The target was a YigF family translation initiation factor from Alphaproteobacteria: MTRAKVPVNNSWGEAIGYSRAIRAGNIIIVSGTTATGPDGSLHPGDAEGQTIEILDRIGAVLRELDASIDDVVETRIFLRNMSDWEAVGKAHGAVFDKIRPSTTMVQAGALIDDSLLVEIAATAILAD

The starting binder was a nanobody, numbered here sequentially along its chain: QVQLVESGGGSVQPGESLRLSCQASGRTFSLLVMAWYRQAPGKQRELVARISIAGTPEYGDSAWGRFTISRDNTRNTVYLQMTSLNVEDTAVYYCNGIDNFARKSDANYEYWGRGTQVTVSS

Here is the predicted structure of the unmutated complex.
């Protein structure tokens, strides 16, 4: 069975050997997404802003795979600092208030770059 | 619902500059990915520049090094600063917005302006 893949768009992703997202049948798995820009994070010091950027990127990838934010059933949120939970939760809620996916939010020991405050992975399941 | 209105087009001589503006109305501008496209007579519409919601620009081949895209979320406006214009830049320039948060129930996720004419002639 052939799977649809969205390739990574950075040199880090090419070296690690992973996909930006994979669709297998009615299931889409979106890899951990950050607000990475050309020189570290977009919205440095701004966890709310980084979260909005991340969710925009997830929405775009889902659209490439013929899905939308409506199809998201799970988000996993990794924080650099747990003190950012409220800002990140606010941004997540603004996007998902009607969709209400299953959500995990935890503090990570590190993210790949010091300027990144938030990373989010998502799972979508398309209705038949 | 989003409406996009371009302005700032006109006729200029080669080597001159123009600044295009696109005013958005309706839904939250700050959550749209904004872009400029252009279409010359007899050619396909092509990407000139795109700017993410965070303000990160991306440029098409024709714009590289000469054009700058920017956004002002307080004025719901995206700009295209064009410098060193030449005859090949003559086209209708279109503002574009994409809502990657659009639900399946939403009528549209992509919005286009009516376009503004840029003419470069000596």
């Amino acid at each position: 069975m052939t799977r649809a893949k969205v390739p990574v768009n950075n040199s880090w992703g090419e070296a690690i050997g992973y996909s930006r997202a994979i669709r297998a049948g009615n299931i889409i798995i979106v890899s951990g997404t950050t607000a990475t820009g050309p020189d570290g994070s977009l919205h440095p010091g701004d966890a709310e802003g980084q979260t909005i950027e991340i969710l925009d990127r997830i929405g775009a990838v889902l659209r490439e795979l013929d899905a939308s934010i409506d199809d998201v059933v799970e988000t996993r949120i990794f924080l650099r600092n747990m003190s950012d939970w409220e800002a990140v939760g606010k941004a997540h809620g603004a996007v998902f208030d009607k969709i209400r996916p299953s959500t995990t939010m935890v503090q990570a020991g590190a993210l790949i770059d010091d300027s990144l405050l938030v990373e989010i992975a998502a799972t979508a399941i398309l209705a038949d | 619902q989003v409406q996009l209105v371009e302005s700032g087009g006109g006729s200029v001589q080669p080597g001159e500059s123009l600044r295009l503006s696109c005013q958005a109305s309706g839904r939250t501008f700050s959550l749209l990915v904004m872009a400029w496209y252009r279409q010359a007579p007899g050619k396909q519409r092509e990407l000139v520049a795109r700017i993410s919601i965070a303000g990160t620009p991306e440029y098409g081949d024709s714009a590289w090094g000469r054009f700058t895209i920017s956004r002002d979320n307080t004025r719901n406006t995206v700009y295209l600063q064009m410098t060193s214009l030449n005859v090949e830049d003559t086209a209708v320039y279109y503002c574009n917005g994409i809502d990657n948060f659009a639900r399946k129930s939403d009528a549209n996720y992509e919005y286009w302006g009516r376009g503004t004419q840029v003419t470069v002639s000596s």

The site was mostly helical. From the binder's CDR2, Ile53 lay against target Ile52 and Asp56, while its neighbours reached a target loop carrying Leu42 and His43. From CDR3, Asn100 and Phe101 sat around target Asp56, and Arg103 and Lys104 formed salt bridges with target Asp70 and Asp71, respectively.

Every structure and every effect on binding that follows was computed, not measured.

## Candidate 1

We begin with glutamine in place of Asn100. This binder asparagine hydrogen-bonded to target Asp56 and Arg63 and rested against Gly59 and Ala60.

The predicted effect on binding was strongly negative, and the swap was dropped. The binder could no longer be placed reliably. Glutamine keeps the amide but adds a methylene, so the fit may have depended on exact reach.

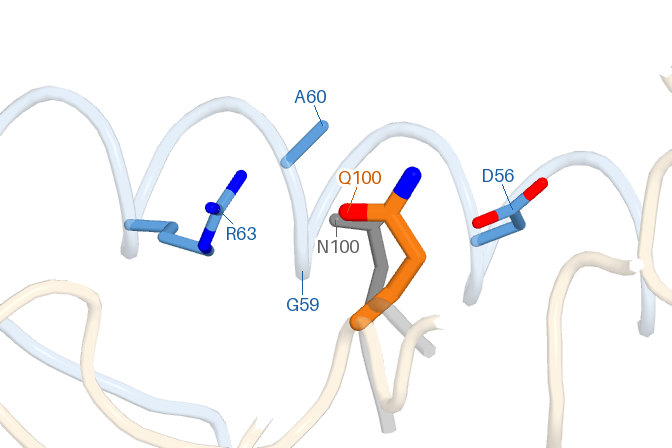
Glutamine (new side chain, orange) in place of Asn100 (old side chain, gray), with target Asp56, Gly59, Ala60 and Arg63 (blue). Throughout, dashed lines are the polar contacts of just the one model drawn; only those that persist from model to model count as bonds in the text.

## Candidate 2

Next, the binder received isoleucine in place of Ala54 and glutamate in place of Lys104. The alanine had touched target Leu42 and His43; the lysine had paired with target Asp71 and made a backbone hydrogen bond to Asp70.

The computed change in binding was a large decrease, and neither swap stayed. No trustworthy pose emerged. Glutamate might have been repelled by the aspartates, or isoleucine might have crowded the loop, but the two effects could not be separated.

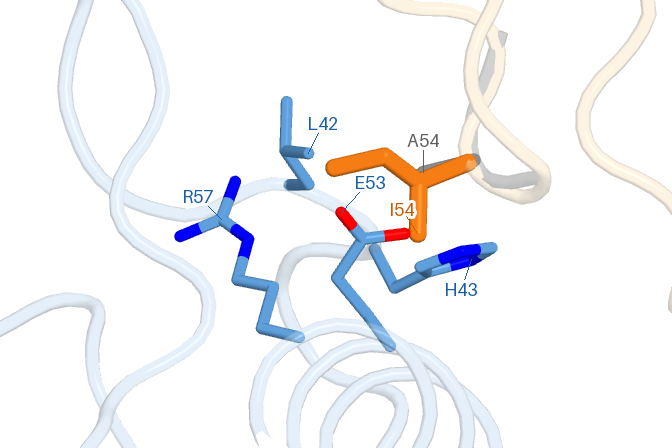
Isoleucine in place of Ala54, laid onto the earlier pose, with target Leu42, His43, Glu53 and Arg57.

## Candidate 3

What about phenylalanine in place of Tyr109, a CDR3 residue that leaned on target Arg63?

According to the model, affinity probably changed little, so tyrosine remained. Phenylalanine met the same arginine, suggesting that the hydroxyl contributed little.

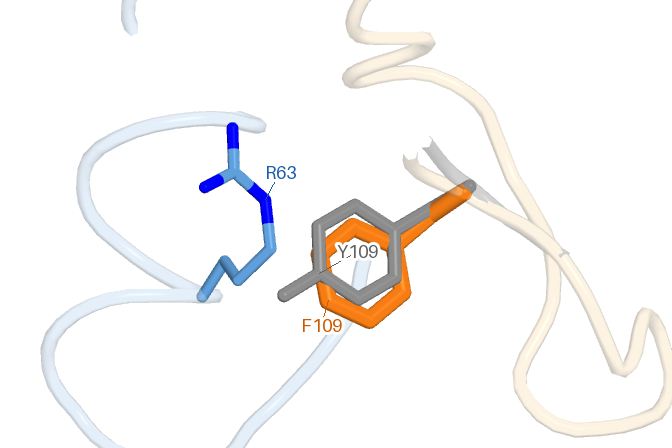
Phenylalanine in place of Tyr109, beside target Arg63.

## Candidate 4

Then came valine in place of Asn100, the binder's hydrogen-bonding partner for target Asp56 and Arg63.

With this swap applied, binding was expected to fall sharply, and it was discarded. The pose became uncertain. Valine is close to asparagine in size, but its branched hydrocarbon side chain cannot form hydrogen bonds, which was a likely cost.

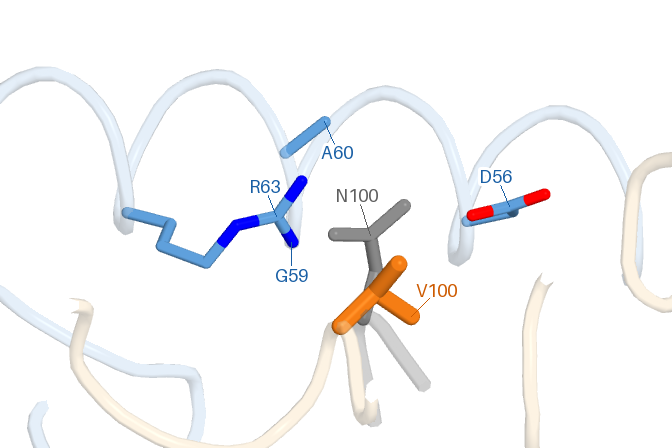
Valine in place of Asn100, with target Asp56, Gly59, Ala60 and Arg63.

## Candidate 5

This candidate put proline in place of Asn100, where the binder lay along the target helix from Asp56 to Arg63.

The modelled complex seemed far more loosely bound, so asparagine stayed. There was no dependable structure to inspect. Proline presumably gave up the same hydrogen bonds, and its ring may also have distorted CDR3.

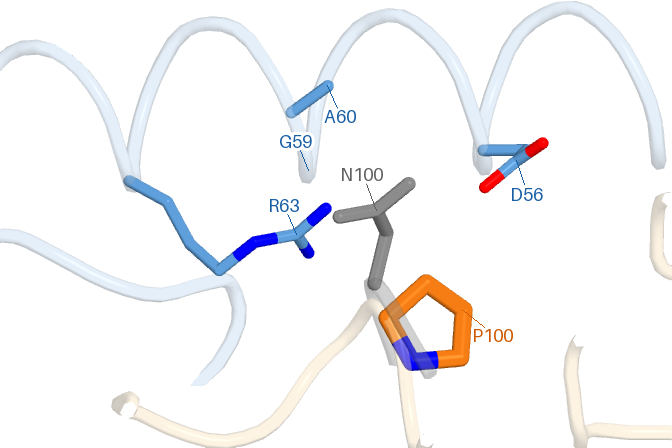
Proline in place of Asn100, with target Asp56, Gly59, Ala60 and Arg63.

## Candidate 6

Two binder swaps came together: tyrosine in place of Leu31 and serine in place of Asp99. The leucine, in CDR1, had grazed target Ile52; the aspartate, in CDR3, had no lasting contact with the target.

Their predicted effect was strongly negative, and the starting design stood. The binder found no convincing position, and such sparse original contacts did not explain the loss.

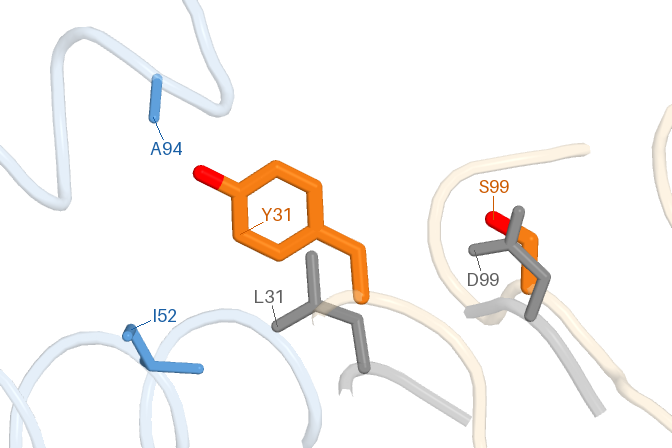
Tyrosine in place of Leu31 and serine in place of Asp99, with target Ile52 and Ala94.

## Candidate 7

Now consider lysine in place of Ser52, in the binder's CDR2. The serine had only brushed target Glu53.

The computed change in binding was an increase, making this the best design so far. Lysine lay against Glu53 and formed a salt bridge with it, while binder Thr56 gained a hydrogen bond to target His43. Reaching the glutamate with a long, positive side chain apparently outweighed any repulsion from target Arg57 nearby.

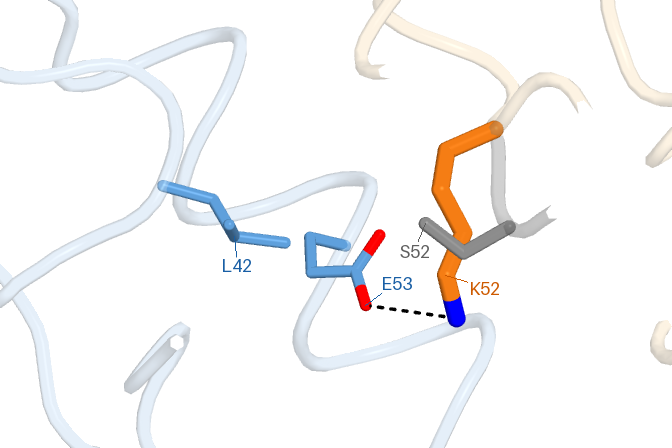
Lysine in place of Ser52, with target Leu42 and Glu53.

## Candidate 8

On that background came arginine in place of Lys104, the CDR3 residue engaging target Asp70 and Asp71.

The model suggested roughly unaltered affinity, and lysine was retained. Arginine reproduced both the backbone hydrogen bond and the salt bridge, so either positive side chain seemed to serve.

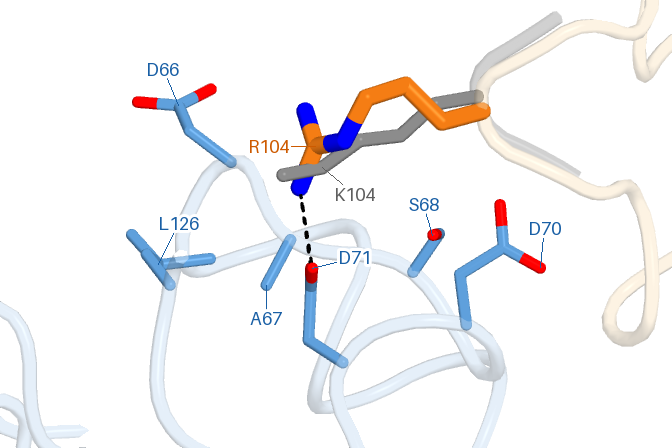
Arginine in place of Lys104, with target Ser68, Asp70, Asp71 and Leu126.

## Candidate 9

Back in CDR2, the swap was tyrosine in place of Thr56. The threonine had touched target Leu42 and hydrogen-bonded to His43.

With tyrosine installed, binding was predicted to rise, and this became the best design so far. The Leu42 contact persisted, although the hydrogen bond disappeared. A broad aromatic ring may have covered the leucine well enough to more than repay that loss.

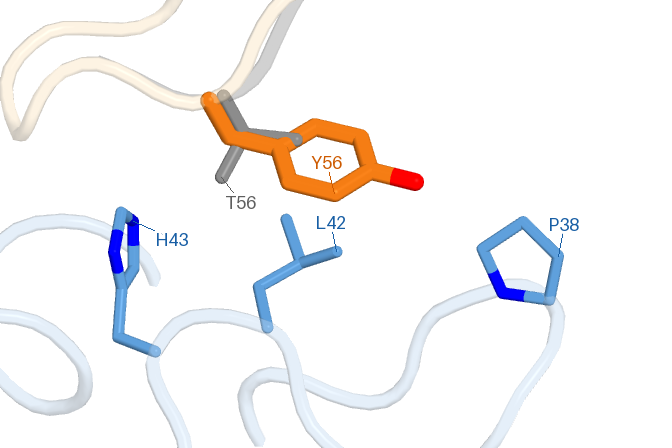
Tyrosine in place of Thr56, with target Pro38, Leu42 and His43.

## Candidate 10

Here the binder took histidine in place of Lys52 and arginine in place of Phe101. The lysine had paired with target Glu53; the phenylalanine had nestled against target Leu55, Asp56 and Val95.

The predicted complex looked much more loosely bound, and both swaps were dropped. No reliable arrangement was found. A charge among hydrophobic residues could have been costly, as could exchanging a salt-bridging lysine for a mostly neutral histidine.

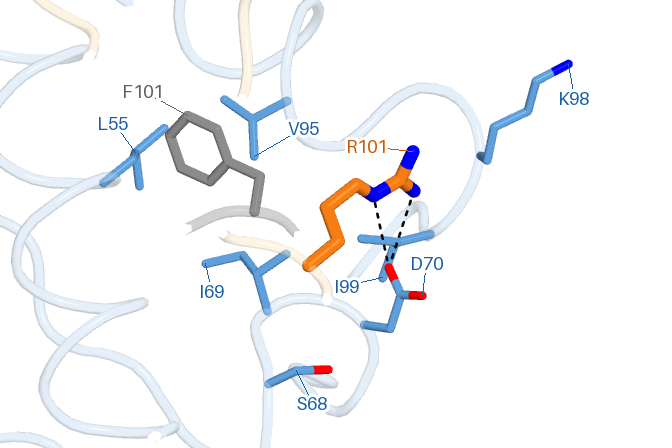
Arginine in place of Phe101, with target Leu55, Ile69, Asp70, Val95 and Ile99.

## Candidate 11

CDR3 then received proline in place of Ala107 and tryptophan in place of Tyr109. The alanine had no consistent target partner, and the tyrosine had rested on target Arg63.

The predicted effect was positive, and both swaps joined the best design so far. Tryptophan kept the Arg63 contact, while proline made no stable contact. Elsewhere, binder Phe101 reached target Ile69, and binder Arg103 reached target Ile99. Proline may have steadied the loop, or the larger ring may have suited the arginine; neither could be credited alone.

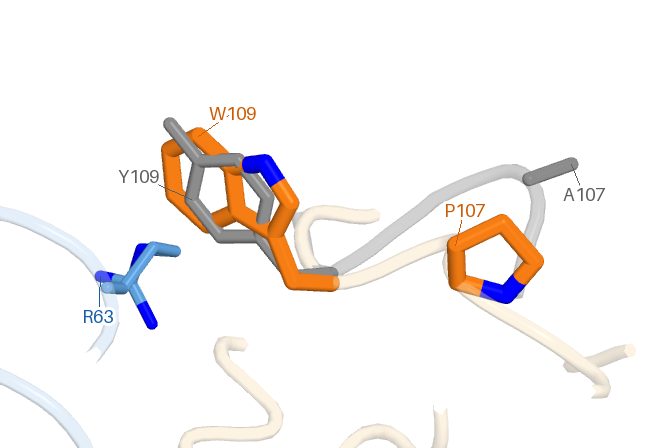
Proline in place of Ala107 and tryptophan in place of Tyr109, with target Arg63.

## Candidate 12

Next was threonine in place of Tyr56, whose ring had been the binder's contact with target Leu42.

The computed change in binding was a decrease, so tyrosine stayed. Threonine touched Leu42 and recovered its hydrogen bond to target His43, but binder Leu31 and Phe101 lost contact with target Ile52. The tyrosine may therefore have helped seat the wider interface.

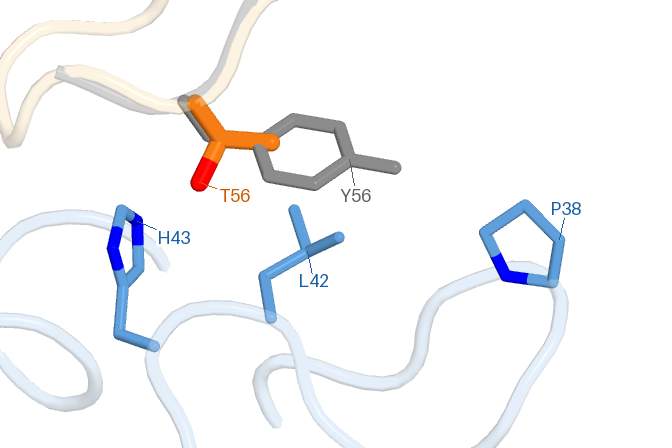
Threonine in place of Tyr56, with target Pro38, Leu42 and His43.

## Candidate 13

This binder carried threonine in place of Lys52 and tyrosine in place of Trp109. The lysine had formed the salt bridge to target Glu53, and the tryptophan had lain against target Arg63.

By the model's account, the pair probably lowered affinity, and neither was kept. Tyrosine still met Arg63, but threonine merely skimmed target His43 and Glu53. The missing salt bridge was a plausible cause, though the smaller ring could have contributed.

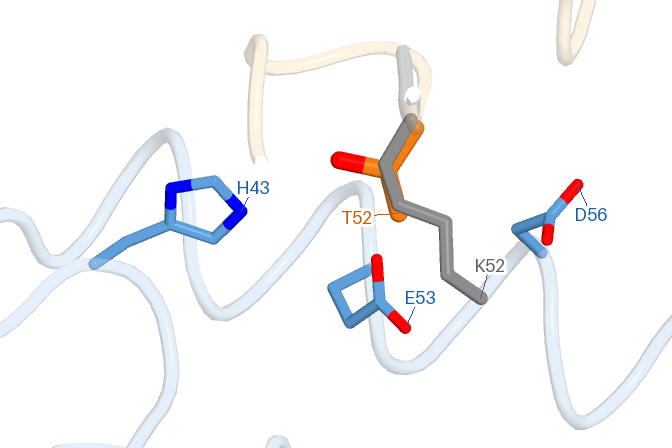
Threonine in place of Lys52, with target His43, Glu53 and Asp56.

## Candidate 14

What about lysine in place of Asn100, the binder residue bridging target Asp56 and Arg63?

With this swap, binding was expected to drop steeply, and asparagine remained. The model could not settle on a pose. Lysine might in principle pair with Asp56, but it is long and shares the charge of Arg63. Like glutamine, valine and proline, it lacked the short amide that this spot appeared to require.

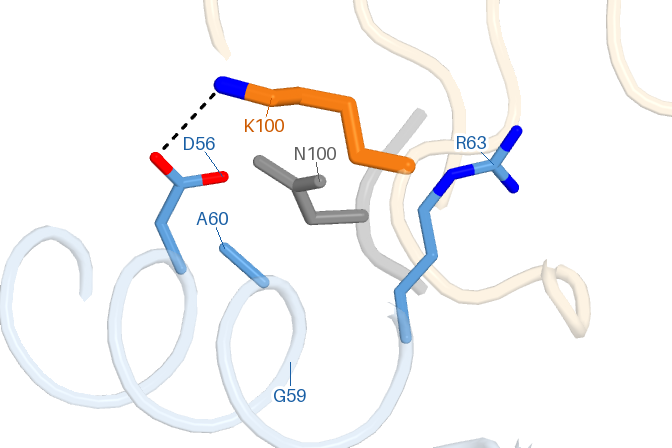
Lysine in place of Asn100, with target Asp56, Gly59, Ala60 and Arg63.

## Candidate 15

Then came glycine in place of Tyr56, the CDR2 residue lying against target Leu42.

The modelled complex seemed more loosely bound, and tyrosine was retained. Glycine made only glancing contact with target His43. Binder Lys52 now touched Leu42, but binder Leu31 and Phe101 again parted from target Ile52. As with threonine, removing the ring may have changed how the binder sat.

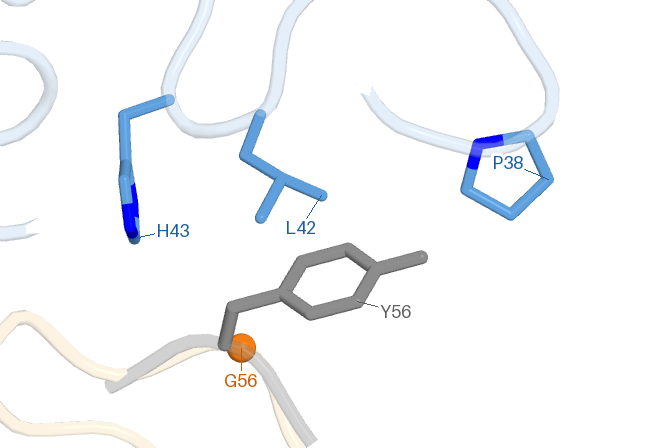
Glycine in place of Tyr56, with target Pro38, Leu42 and His43.

## What the predictions favored

The best design overall was candidate 11, predicted to bind far better than the start: QVQLVESGGGSVQPGESLRLSCQASGRTFSLLVMAWYRQAPGKQRELVARIKIAGYPEYGDSAWGRFTISRDNTRNTVYLQMTSLNVEDTAVYYCNGIDNFARKSDPNWEYWGRGTQVTVSS

It carried lysine in place of Ser52, tyrosine in place of Thr56, proline in place of Ala107 and tryptophan in place of Tyr109, and its interface was modelled with confidence.

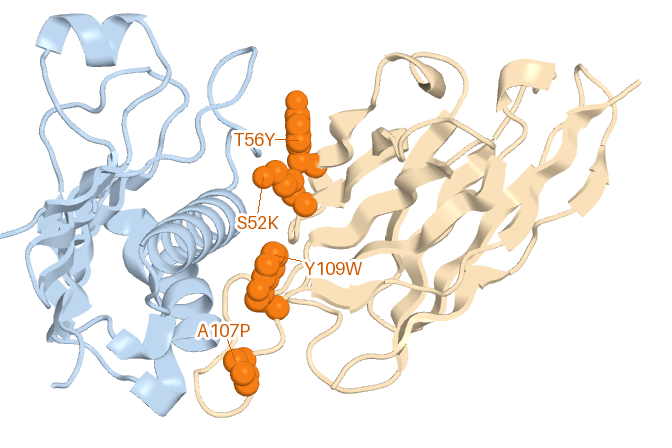
The whole final complex, with the target pale blue, the binder pale orange and the side chains that differ from the start as orange spheres.

So what did this target want? At the centre, the predictions favored a short amide, binder Asn100, between target Asp56 and Arg63. Around it lay hydrophobic side chains: binder Leu31, Ile53 and Phe101 on target Ile52, with Phe101 extending to target Leu55, Ile69 and Val95.

Toward the edges, they favored positive binder residues facing target acids: Lys52 for Glu53, Arg103 for Asp70, and lysine or arginine at 104 for Asp71. They also favored aromatic binder residues, with Tyr56 on target Leu42 and Trp109, accompanied by Pro107, on target Arg63.

The predictions argued against replacing binder Asn100 or shrinking Tyr56. Less certainly, because these swaps came in pairs, they discouraged a charge at binder position 101, an acid at 104, extra bulk at 31 or 54, and the loss of Lys52 or Asp99.